Q: How does a binder grip a patch of helices and loops where charged side chains lie among greasy ones? Covering the nonpolar parts risks stripping water from the charges.

A: It needs close nonpolar contact, with partners for any polar groups it buries. Here the target is a transposase IS200-like domain-containing protein from a Chitinophagaceae bacterium, and the binder is a nanobody. All the structures and binding effects we discuss are computed, not measured.

Q: The target sequence is: MPINLKYQAPLEEGKCYHIFNRAHSKLRLFDHDAQYARFLQKTEEYLTEYLDFYAYTLIPNHFHFFIKVREIDEKIYRPDYISVDHFITEQLRSLFISHTAWTNKKYEVHGGLFSRPFRSVEVEGLDYYKRMMFYIHWNHVHHGMSADIHDHKFSSYHDYLYDVPSMIIKDPVFDWFGGKYNFFEEHKNQKDNYLSFKYSME

The starting nanobody is: EVQLVESGGGLVQPGGSLRLSCVGSGRIFDIISVGWYRQAPGQEPEFLARISRYGYIEYADSVKGRFTISRDLAKSTVYLQMDYLKPEDTAVYYCNARLGRRFEEAWGQGTQVTVSS

Predicted structure:
């Protein structure tokens, strides 16, 4: 069957991607702080050896990652996996399965939480990198969760702002903006622009 | 590398309390979570509690309600508050750090806790 490559871009070493998924109809991926915190812990356990994370946000009905695929020694995934794409896809699936199984057991519910396979979209070029940062960091405000970019603790904007220990790879991102000061100034100036970018990403 | 040092063990009467500390040094930014385990003579290590860098906390069923894990990031220290101690809690208590991308672990040398009437 043909695959819609717009939303299922193969994961290739050295390339950057927007990774996202959402809850099944009328369900939430996250209702409690423990779900957010555990999802981030499991993200580190399954993925950060293989992916550089530049941004994330977790909101009740969906999540967004902005990542770069690392160079991965073939000995890590062969012969059990046929490609880097296959290997990383299975690590992402393990994350989602772990979250679903734990959530169902912890809160005595059942059934799938995620409505579809995750989506991946290649992010190319510095302009797109910066717009993806803005999109992800303003996402919780766009969805009406909060009034300001800094109000959501399960957004990587918090990790950049407070310089806490984090899975986020910060130095390359600061270089994209010409420094840490410019990073924050440009983010603040983008409050109204995220709506137009959102339509292009959905 | 990462080094861990436990302290706060000792002798306590049943029903008493102790607070253990685990101080980390070295490459502490690589630590993704810190946990506590205990081992009595002739037994396998038993998981007790773990706290991740994003604040997820997990407890073993055997200690829920009596033990509390917490941290002070400024001091690079993780604590285990142990209340309502029983003779069965007598063991050497170890802290364990799980490290970032390589999923490596570091262990402290342990601190003795003895609960005796």
């Amino acid at each position: 069957m043909p695959i819609n490559l717009k939303y299922q871009a193969p994961l290739e070493e050295g390339k950057c991607y927007h990774i996202f998924n959402r809850a099944h109809s009328k369900l939430r991926l996250f209702d409690h702080d423990a779900q957010y915190a555990r999802f981030l812990q499991k993200t580190e356990e399954y993925l950060t050896e293989y992916l550089d994370f530049y941004a994330y946000t977790l909101i009740p009905n969906h999540f967004h990652f902005f990542i770069k695929v690392r160079e991965i020694d073939e000995k890590i995934y062969r012969p059990d996996y046929i490609s880097v794409d296959h290997f990383i896809t299975e690590q992402l699936r393990s994350l989602f399965i772990s979250h679903t199984a734990w959530t169902n057991k912890k809160y005595e519910v059942h059934g799938g939480l995620f409505s579809r396979p995750f989506r991946s979209v290649e992010v190319e070029g510095l302009d797109y990198y910066k717009r993806m940062m803005f999109y992800i960091h303003w996402n919780h405000v766009h969805h009406g969760m909060s009034a300001d970019i800094h109000d959501h603790k399960f957004s990587s904007y918090h990790d950049y702002l407070y310089d806490v220990p984090s899975m986020i790879i910060k130095d390359p991102v600061f270089d994209w903006f010409g420094g840490k000061y410019n990073f924050f100034e440009e983010h603040k100036n983008q409050k109204d622009n995220y709506l137009s970018f959102k339509y292009s990403m959905e | 590398e990462v080094q861990l040092v436990e302290s706060g063990g000792g002798l306590v009467q049943p029903g008493g309390s102790l607070r253990l500390s685990c101080v980390g040094s070295g490459r502490i930014f690589d630590i993704i979570s810190v946990g506590w385990y205990r081992q009595a003579p002739g037994q396998e290590p038993e998981f007790l509690a773990r706290i991740s860098r994003y604040g997820y906390i997990e407890y073993a069923d055997s200690v829920k309600g009596r033990f509390t894990i917490s941290r002070d990031l400024a001091k690079s220290t993780v604590y285990l508050q142990m209340d309502y101690l029983k003779p069965e809690d007598t063991a050497v208590y170890y802290c364990n750090a799980r490290l970032g991308r390589r999923f490596e672990e570091a262990w402290g040398q342990g601190t003795q806790v003895t609960v005796s009437s």

Where do they meet?

A: Numbering runs sequentially along each chain, without an antibody scheme. In the binder's CDR2 loop, Arg53 forms a salt bridge with target Glu44, Tyr54 lies against target Leu40 and Glu44, and Tyr56 covers target Ala37, Arg38 and Trp102. Binder Ile32 in CDR1 also touches Glu44, while Arg101 in CDR3 pairs with target Asp52. This design is the initial running best.

Q: Should binder tyrosine 56 to asparagine be considered a downgrade from the running best?

A: Yes, a large predicted downgrade. The tyrosine rests on a target helix and hydrogen-bonds to target Trp102, whereas this candidate has no reliable placement. Asparagine can hydrogen-bond too, but probably lacks the reach and broad face of the ring.

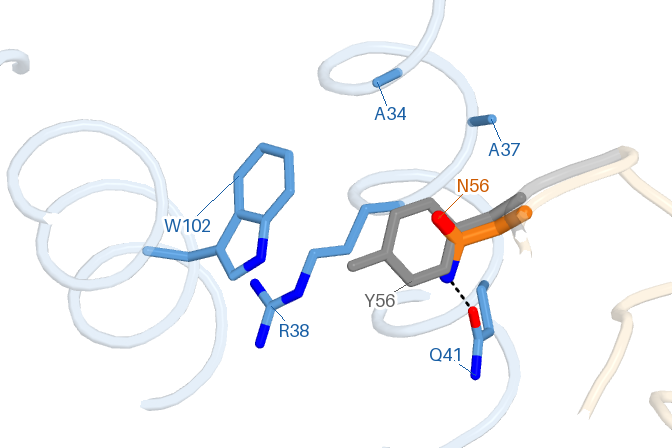
Binder tyrosine 56 to asparagine near target Ala37, Arg38 and Trp102, with the old side chain gray, the new one orange and target residues blue. Each close-up shows one of several predicted models, with close polar atoms joined by dashes; a bond that most other predictions lack is treated as absent in the text.

Q: Suppose isoleucine 32 to lysine and tyrosine 56 to tryptophan are introduced into the binder. What happens?

A: Binding is predicted to weaken sharply. Lysine might seem a good partner for target Glu44, which Ile32 touches, and tryptophan keeps position 56 aromatic, yet no dependable pose emerges. The larger ring may not fit, though either mutation could be responsible.

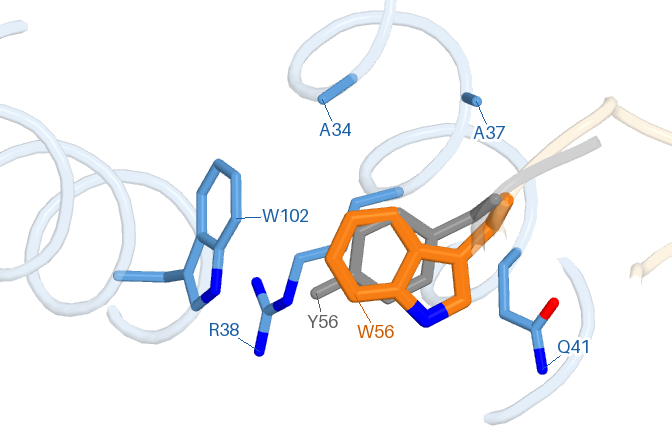
Binder tyrosine 56 to tryptophan, with target Ala37, Arg38 and Trp102.

Q: Should I expect binder glycine 55 to valine with tyrosine 56 to aspartate to leave binding intact, or change it?

A: Change it, much for the worse in the prediction. Gly55 only grazes target Ala37, and valine could crowd that spot or strain the loop, while aspartate removes the neighbouring ring. The pose is too uncertain to show new contacts.

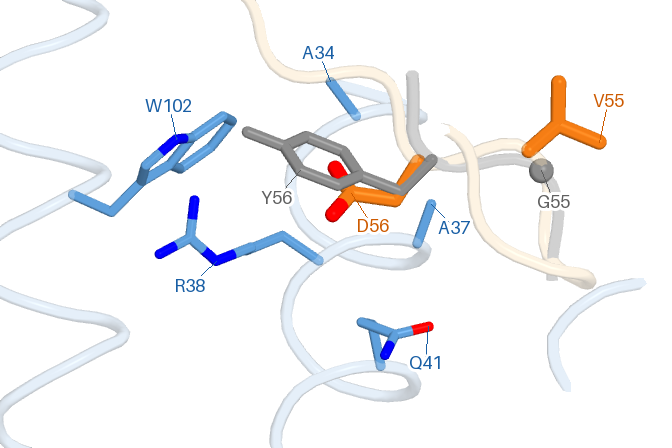
Binder glycine 55 to valine and tyrosine 56 to aspartate, with target Ala34, Ala37 and Arg38.

Q: Should the candidate with only binder tyrosine 56 to aspartate bind worse than the running best?

A: Yes, it is predicted to be far worse, again without a trustworthy pose. The aspartate is therefore damaging even without the valine. Target Arg38 offers an opposite charge, but that apparently cannot replace a ring lying across Ala37 and Trp102.

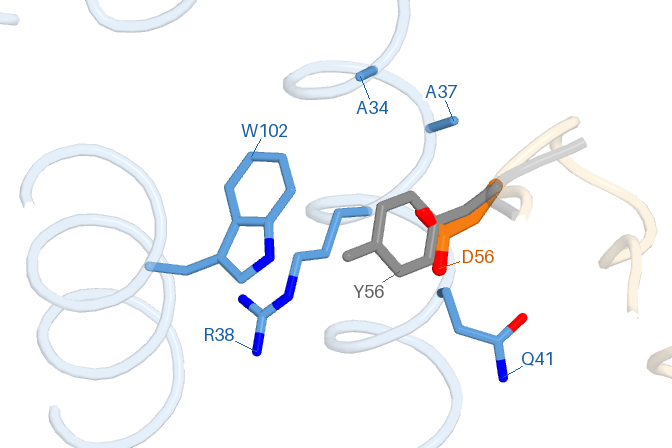
Binder tyrosine 56 to aspartate, with target Ala37, Arg38 and Trp102.

Q: Does binder tyrosine 56 to phenylalanine with phenylalanine 103 to leucine reduce affinity?

A: No, predicted affinity increases. Phe56 gives up the hydrogen bond to target Trp102, but keeps touching it, Ala37 and Arg38, and adds Ala34. This suggests the ring matters more than its hydroxyl. Binder position 103 in CDR3 makes no lasting target contact before or after, though it may still contribute. Both mutations enter the running best.

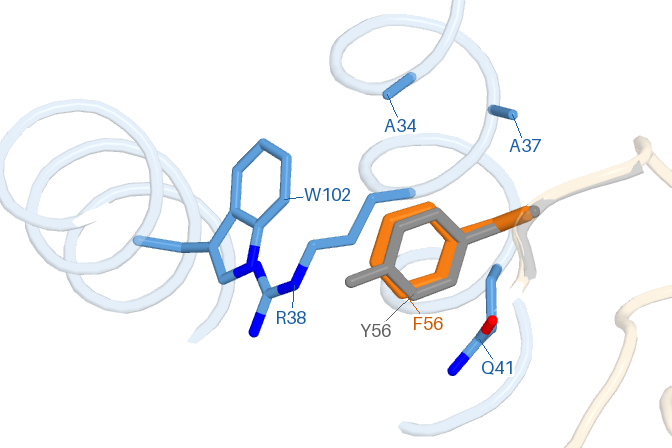
Binder tyrosine 56 to phenylalanine, with target Ala34, Ala37, Arg38 and Trp102.

Q: Tell me what binder tyrosine 54 to glycine with phenylalanine 56 to leucine does to affinity.

A: It lowers predicted affinity greatly. In the running best, Tyr54 touches target Leu40, Glu44 and Met167, and hydrogen-bonds to Asp159 and the Met167 backbone. Glycine removes that side chain as leucine removes the ring at 56, and losing both plausibly explains why no convincing pose remains.

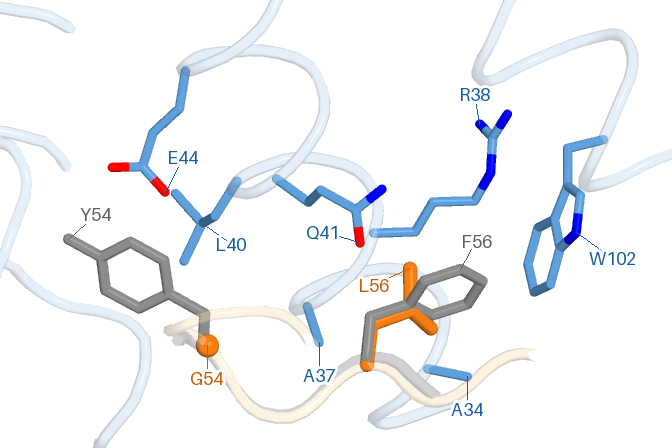
Binder tyrosine 54 to glycine and phenylalanine 56 to leucine, laid onto the earlier design's pose near target Ala37, Leu40, Glu44 and Trp102.

Q: Would binder phenylalanine 56 to leucine with arginine 102 to methionine count as a downgrade?

A: Yes, a steep computed downgrade, with no settled placement. Binder Arg102 in CDR3 merely brushes target Glu49, so the lost ring is the likelier cause, although it is not isolated. Leucine is greasy but lacks a flat face to lay against target Arg38 and Trp102.

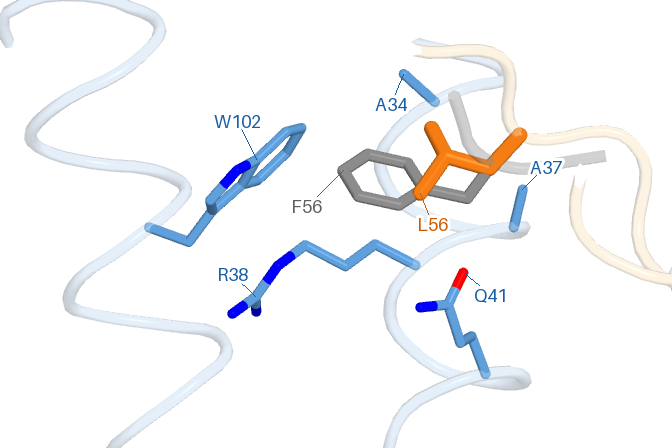
Binder phenylalanine 56 to leucine, with target Ala37, Arg38 and Trp102.

Q: Suppose the binder takes arginine 53 to serine and tyrosine 54 to glutamine. What happens to binding?

A: It is expected to weaken greatly, and the pose becomes unreliable. Besides pairing with target Glu44, Arg53 lies along Pro165 and Ser166 and hydrogen-bonds to the Ser166 backbone. Serine is probably too short to link that helix and loop, and glutamine lacks the ring that covers target Leu40. Their effects cannot be separated.

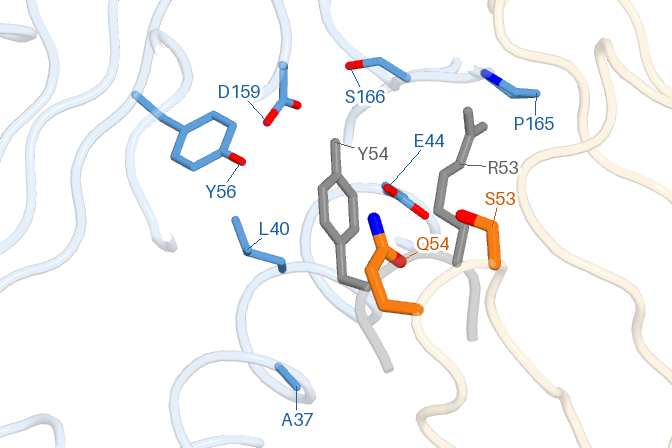
Binder arginine 53 to serine and tyrosine 54 to glutamine, with target Leu40, Glu44, Asp159 and Ser166.

Q: Do binder phenylalanine 56 to isoleucine and arginine 101 to tyrosine leave binding intact?

A: No, they make predicted binding far worse. Arg101 sits near the like charge of target Arg70, so replacing it could ease repulsion, yet the candidate finds no credible pose. Branched isoleucine may be a poor substitute for the ring, or the new tyrosine may itself be disruptive.

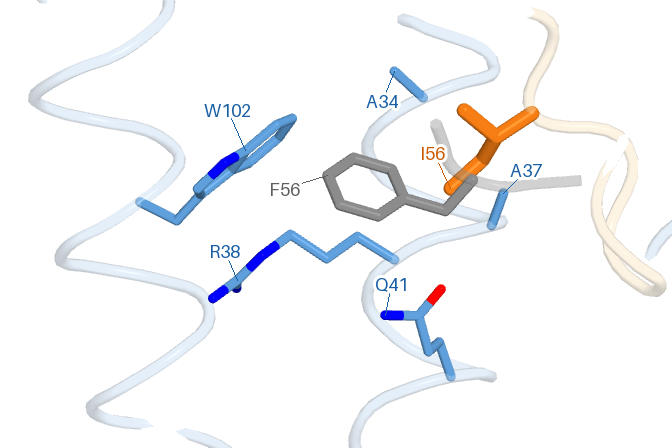
Binder phenylalanine 56 to isoleucine, with target Ala37, Arg38 and Trp102.

Q: Should the candidate with binder arginine 98 to tyrosine and glycine 100 to serine bind worse than the running best?

A: Yes, much worse by prediction. In CDR3, Arg98 forms a salt bridge with target Glu45, and Gly100 lightly touches target Thr48. Tyrosine cannot supply that charge, and serine may restrict the loop's bend, but the doubtful pose leaves both explanations open.

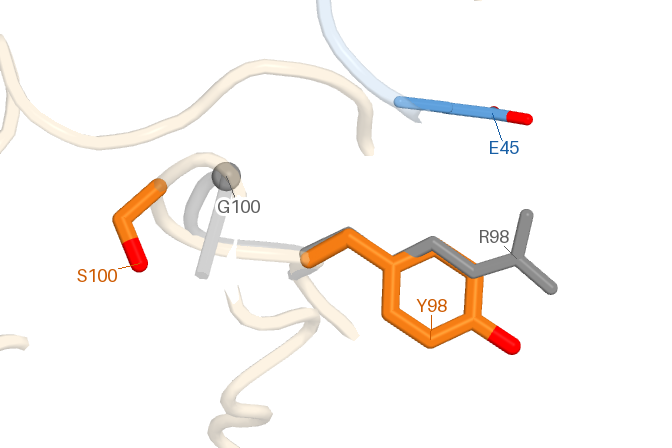
Binder arginine 98 to tyrosine and glycine 100 to serine, laid onto the earlier design's pose near target Glu45.

Q: Does binder arginine 53 to phenylalanine with phenylalanine 56 to isoleucine reduce affinity?

A: Yes, predicted affinity falls a long way, and the placement is uncertain. A ring at 53 might cover target Pro165, but can neither pair with Glu44 nor hydrogen-bond to Ser166. Position 56 also loses its ring, so the blame may be shared.

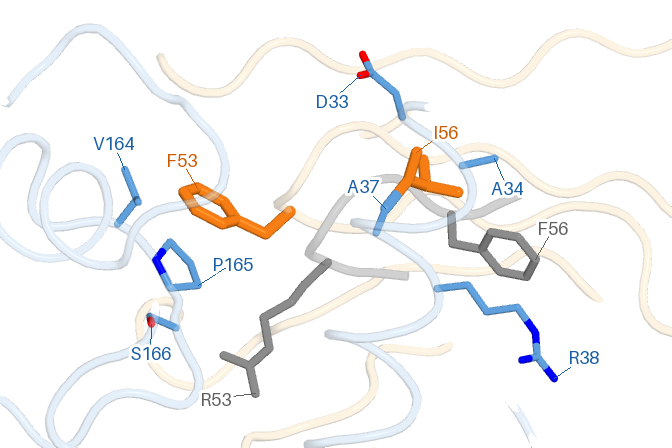
Binder arginine 53 to phenylalanine and phenylalanine 56 to isoleucine, with target Ala37, Arg38, Pro165 and Ser166.

Q: Tell me what binder phenylalanine 29 to glycine with tyrosine 54 to phenylalanine does to affinity.

A: It lowers the computed affinity markedly, leaving no secure pose. Phe54 lacks the hydroxyl that tyrosine offers to target Asp159. Phe29 only skims target Pro165, but glycine there could loosen CDR1, so either mutation may matter.

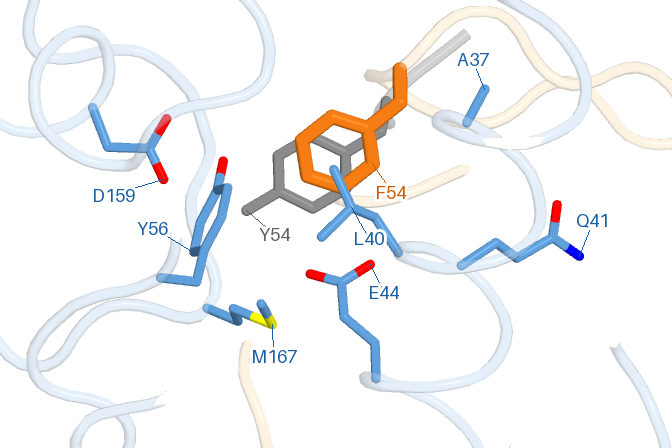
Binder tyrosine 54 to phenylalanine, with target Leu40, Glu44, Asp159 and Met167.

Q: Is binder serine 52 to glycine with arginine 102 to glycine a downgrade?

A: No, a predicted upgrade. Ser52 in CDR2 rests against target Gln41, whereas Gly52 hardly reaches it, and binder Phe56 now contacts Gln41 and leaves Ala34. Removing the serine may let the ring settle differently. Binder position 102 stays in faint contact with target Glu49. Neither glycine can be credited alone, and both join the running best.

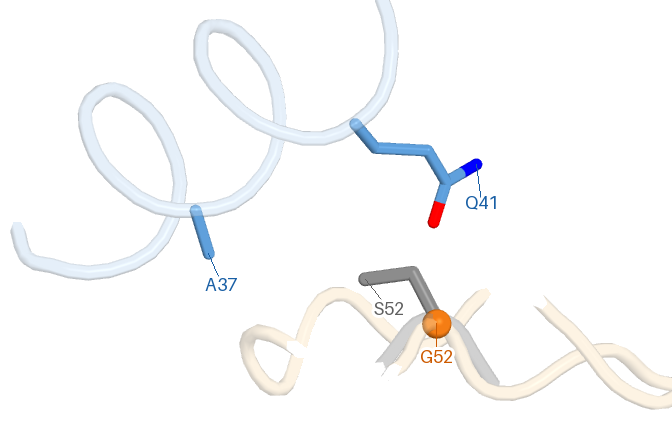
Binder serine 52 to glycine, with target Ala37 and Gln41.

Q: Suppose phenylalanine 29 to isoleucine and tyrosine 54 to phenylalanine go into the binder. What follows?

A: Modelled binding weakens greatly. Ile29 extends from target Pro165 to Asp163 and Val164. Phe54 loses the hydrogen bonds to target Asp159 and Met167, and shifts to lie against Ala37, Leu40 and Phe154.

Binder Arg53 loses its hydrogen bond to target Ser166 and gains a salt bridge with Asp159. Binder Glu58 pairs with target Lys42, and binder Ile32 reaches Pro165. These new contacts apparently do not compensate. The hydroxyl at 54 may hold the loop in register, though both Phe54 candidates also alter position 29.

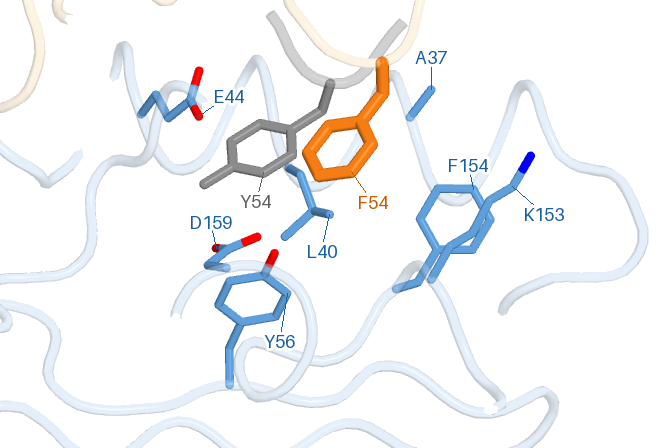
Binder tyrosine 54 to phenylalanine, with target Ala37, Leu40, Phe154 and Asp159.

Q: Should I expect binder glutamate 104 to glycine to leave binding intact, or change it?

A: Change it, for the better in the prediction. Neither residue at this CDR3 position touches the target consistently, so contacts do not explain the gain. Removing a negative charge might suit this rather acidic site, or glycine might relax the loop. The mutation is kept in the running best.

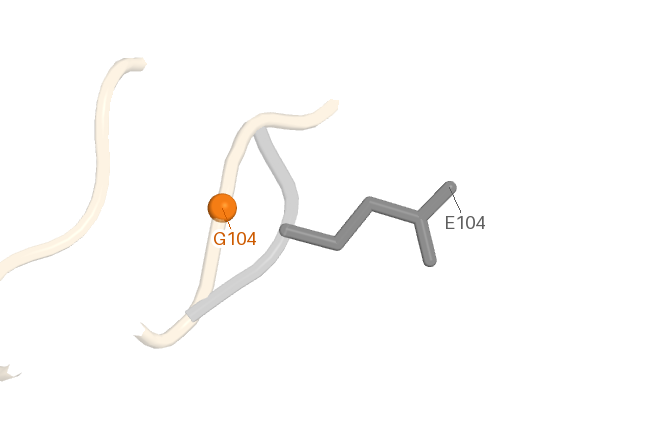
Binder glutamate 104 to glycine, with no target residue near enough to draw.

Q: Should the candidate with binder isoleucine 32 to tyrosine and glycine 102 to lysine bind worse than the running best?

A: Yes, far worse as modelled, with no dependable pose. Ile32 fits against target Glu44 and Glu45, where tyrosine may be too bulky. Lysine could in principle pair with target Glu49, which Gly102 just brushes, but no benefit is apparent from the combination.

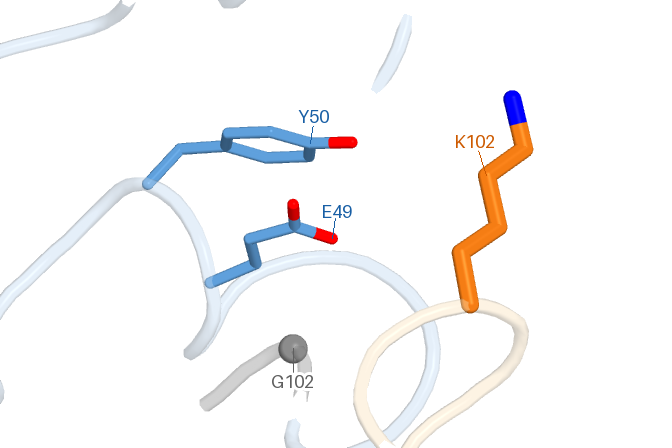
Binder glycine 102 to lysine, laid onto the earlier design's pose near target Glu49 and Tyr50.

Q: Which design comes out best overall?

A: The one carrying serine 52 to glycine, tyrosine 56 to phenylalanine, arginine 102 to glycine, phenylalanine 103 to leucine and glutamate 104 to glycine. It is predicted to bind far better than the start, with a confidently modelled interface.

Its sequence is: EVQLVESGGGLVQPGGSLRLSCVGSGRIFDIISVGWYRQAPGQEPEFLARIGRYGFIEYADSVKGRFTISRDLAKSTVYLQMDYLKPEDTAVYYCNARLGRGLGEAWGQGTQVTVSS

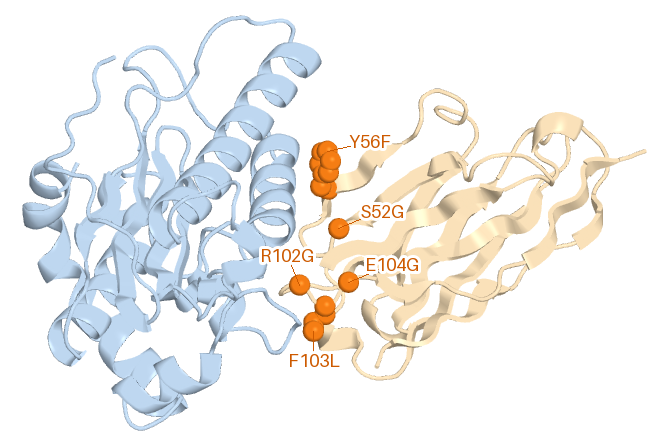
The whole final complex, with the target pale blue, the binder pale orange and side chains that differ from the start as orange spheres.

Q: What does this target want from a binder?

A: The predictions favor an interface centred on CDR2. Binder Phe56 spreads a flat ring over target Ala34, Ala37, Arg38, Gln41 and Trp102. Binder Tyr54 covers target Leu40 and Glu44 while hydrogen-bonding to Asp159, Ser166 and the Met167 backbone.

Around those rings, they favor long positive side chains at binder 53 and 98, whose arginines pair with target Glu44 and Glu45, and compact, nonpolar Ile32 against both glutamates. Binder Phe29 meets target Pro165, and binder Arg101 hydrogen-bonds to target Thr48 and Met167. Glycine suits binder 104, and also 52 and 102 as a pair.

They disfavor small polar side chains at binder 56. On the weaker evidence of paired mutations, they also argue against aliphatic residues or tryptophan there, removing the hydroxyl at 54, replacing the arginines at 53 and 98, or putting lysine or tyrosine at 32.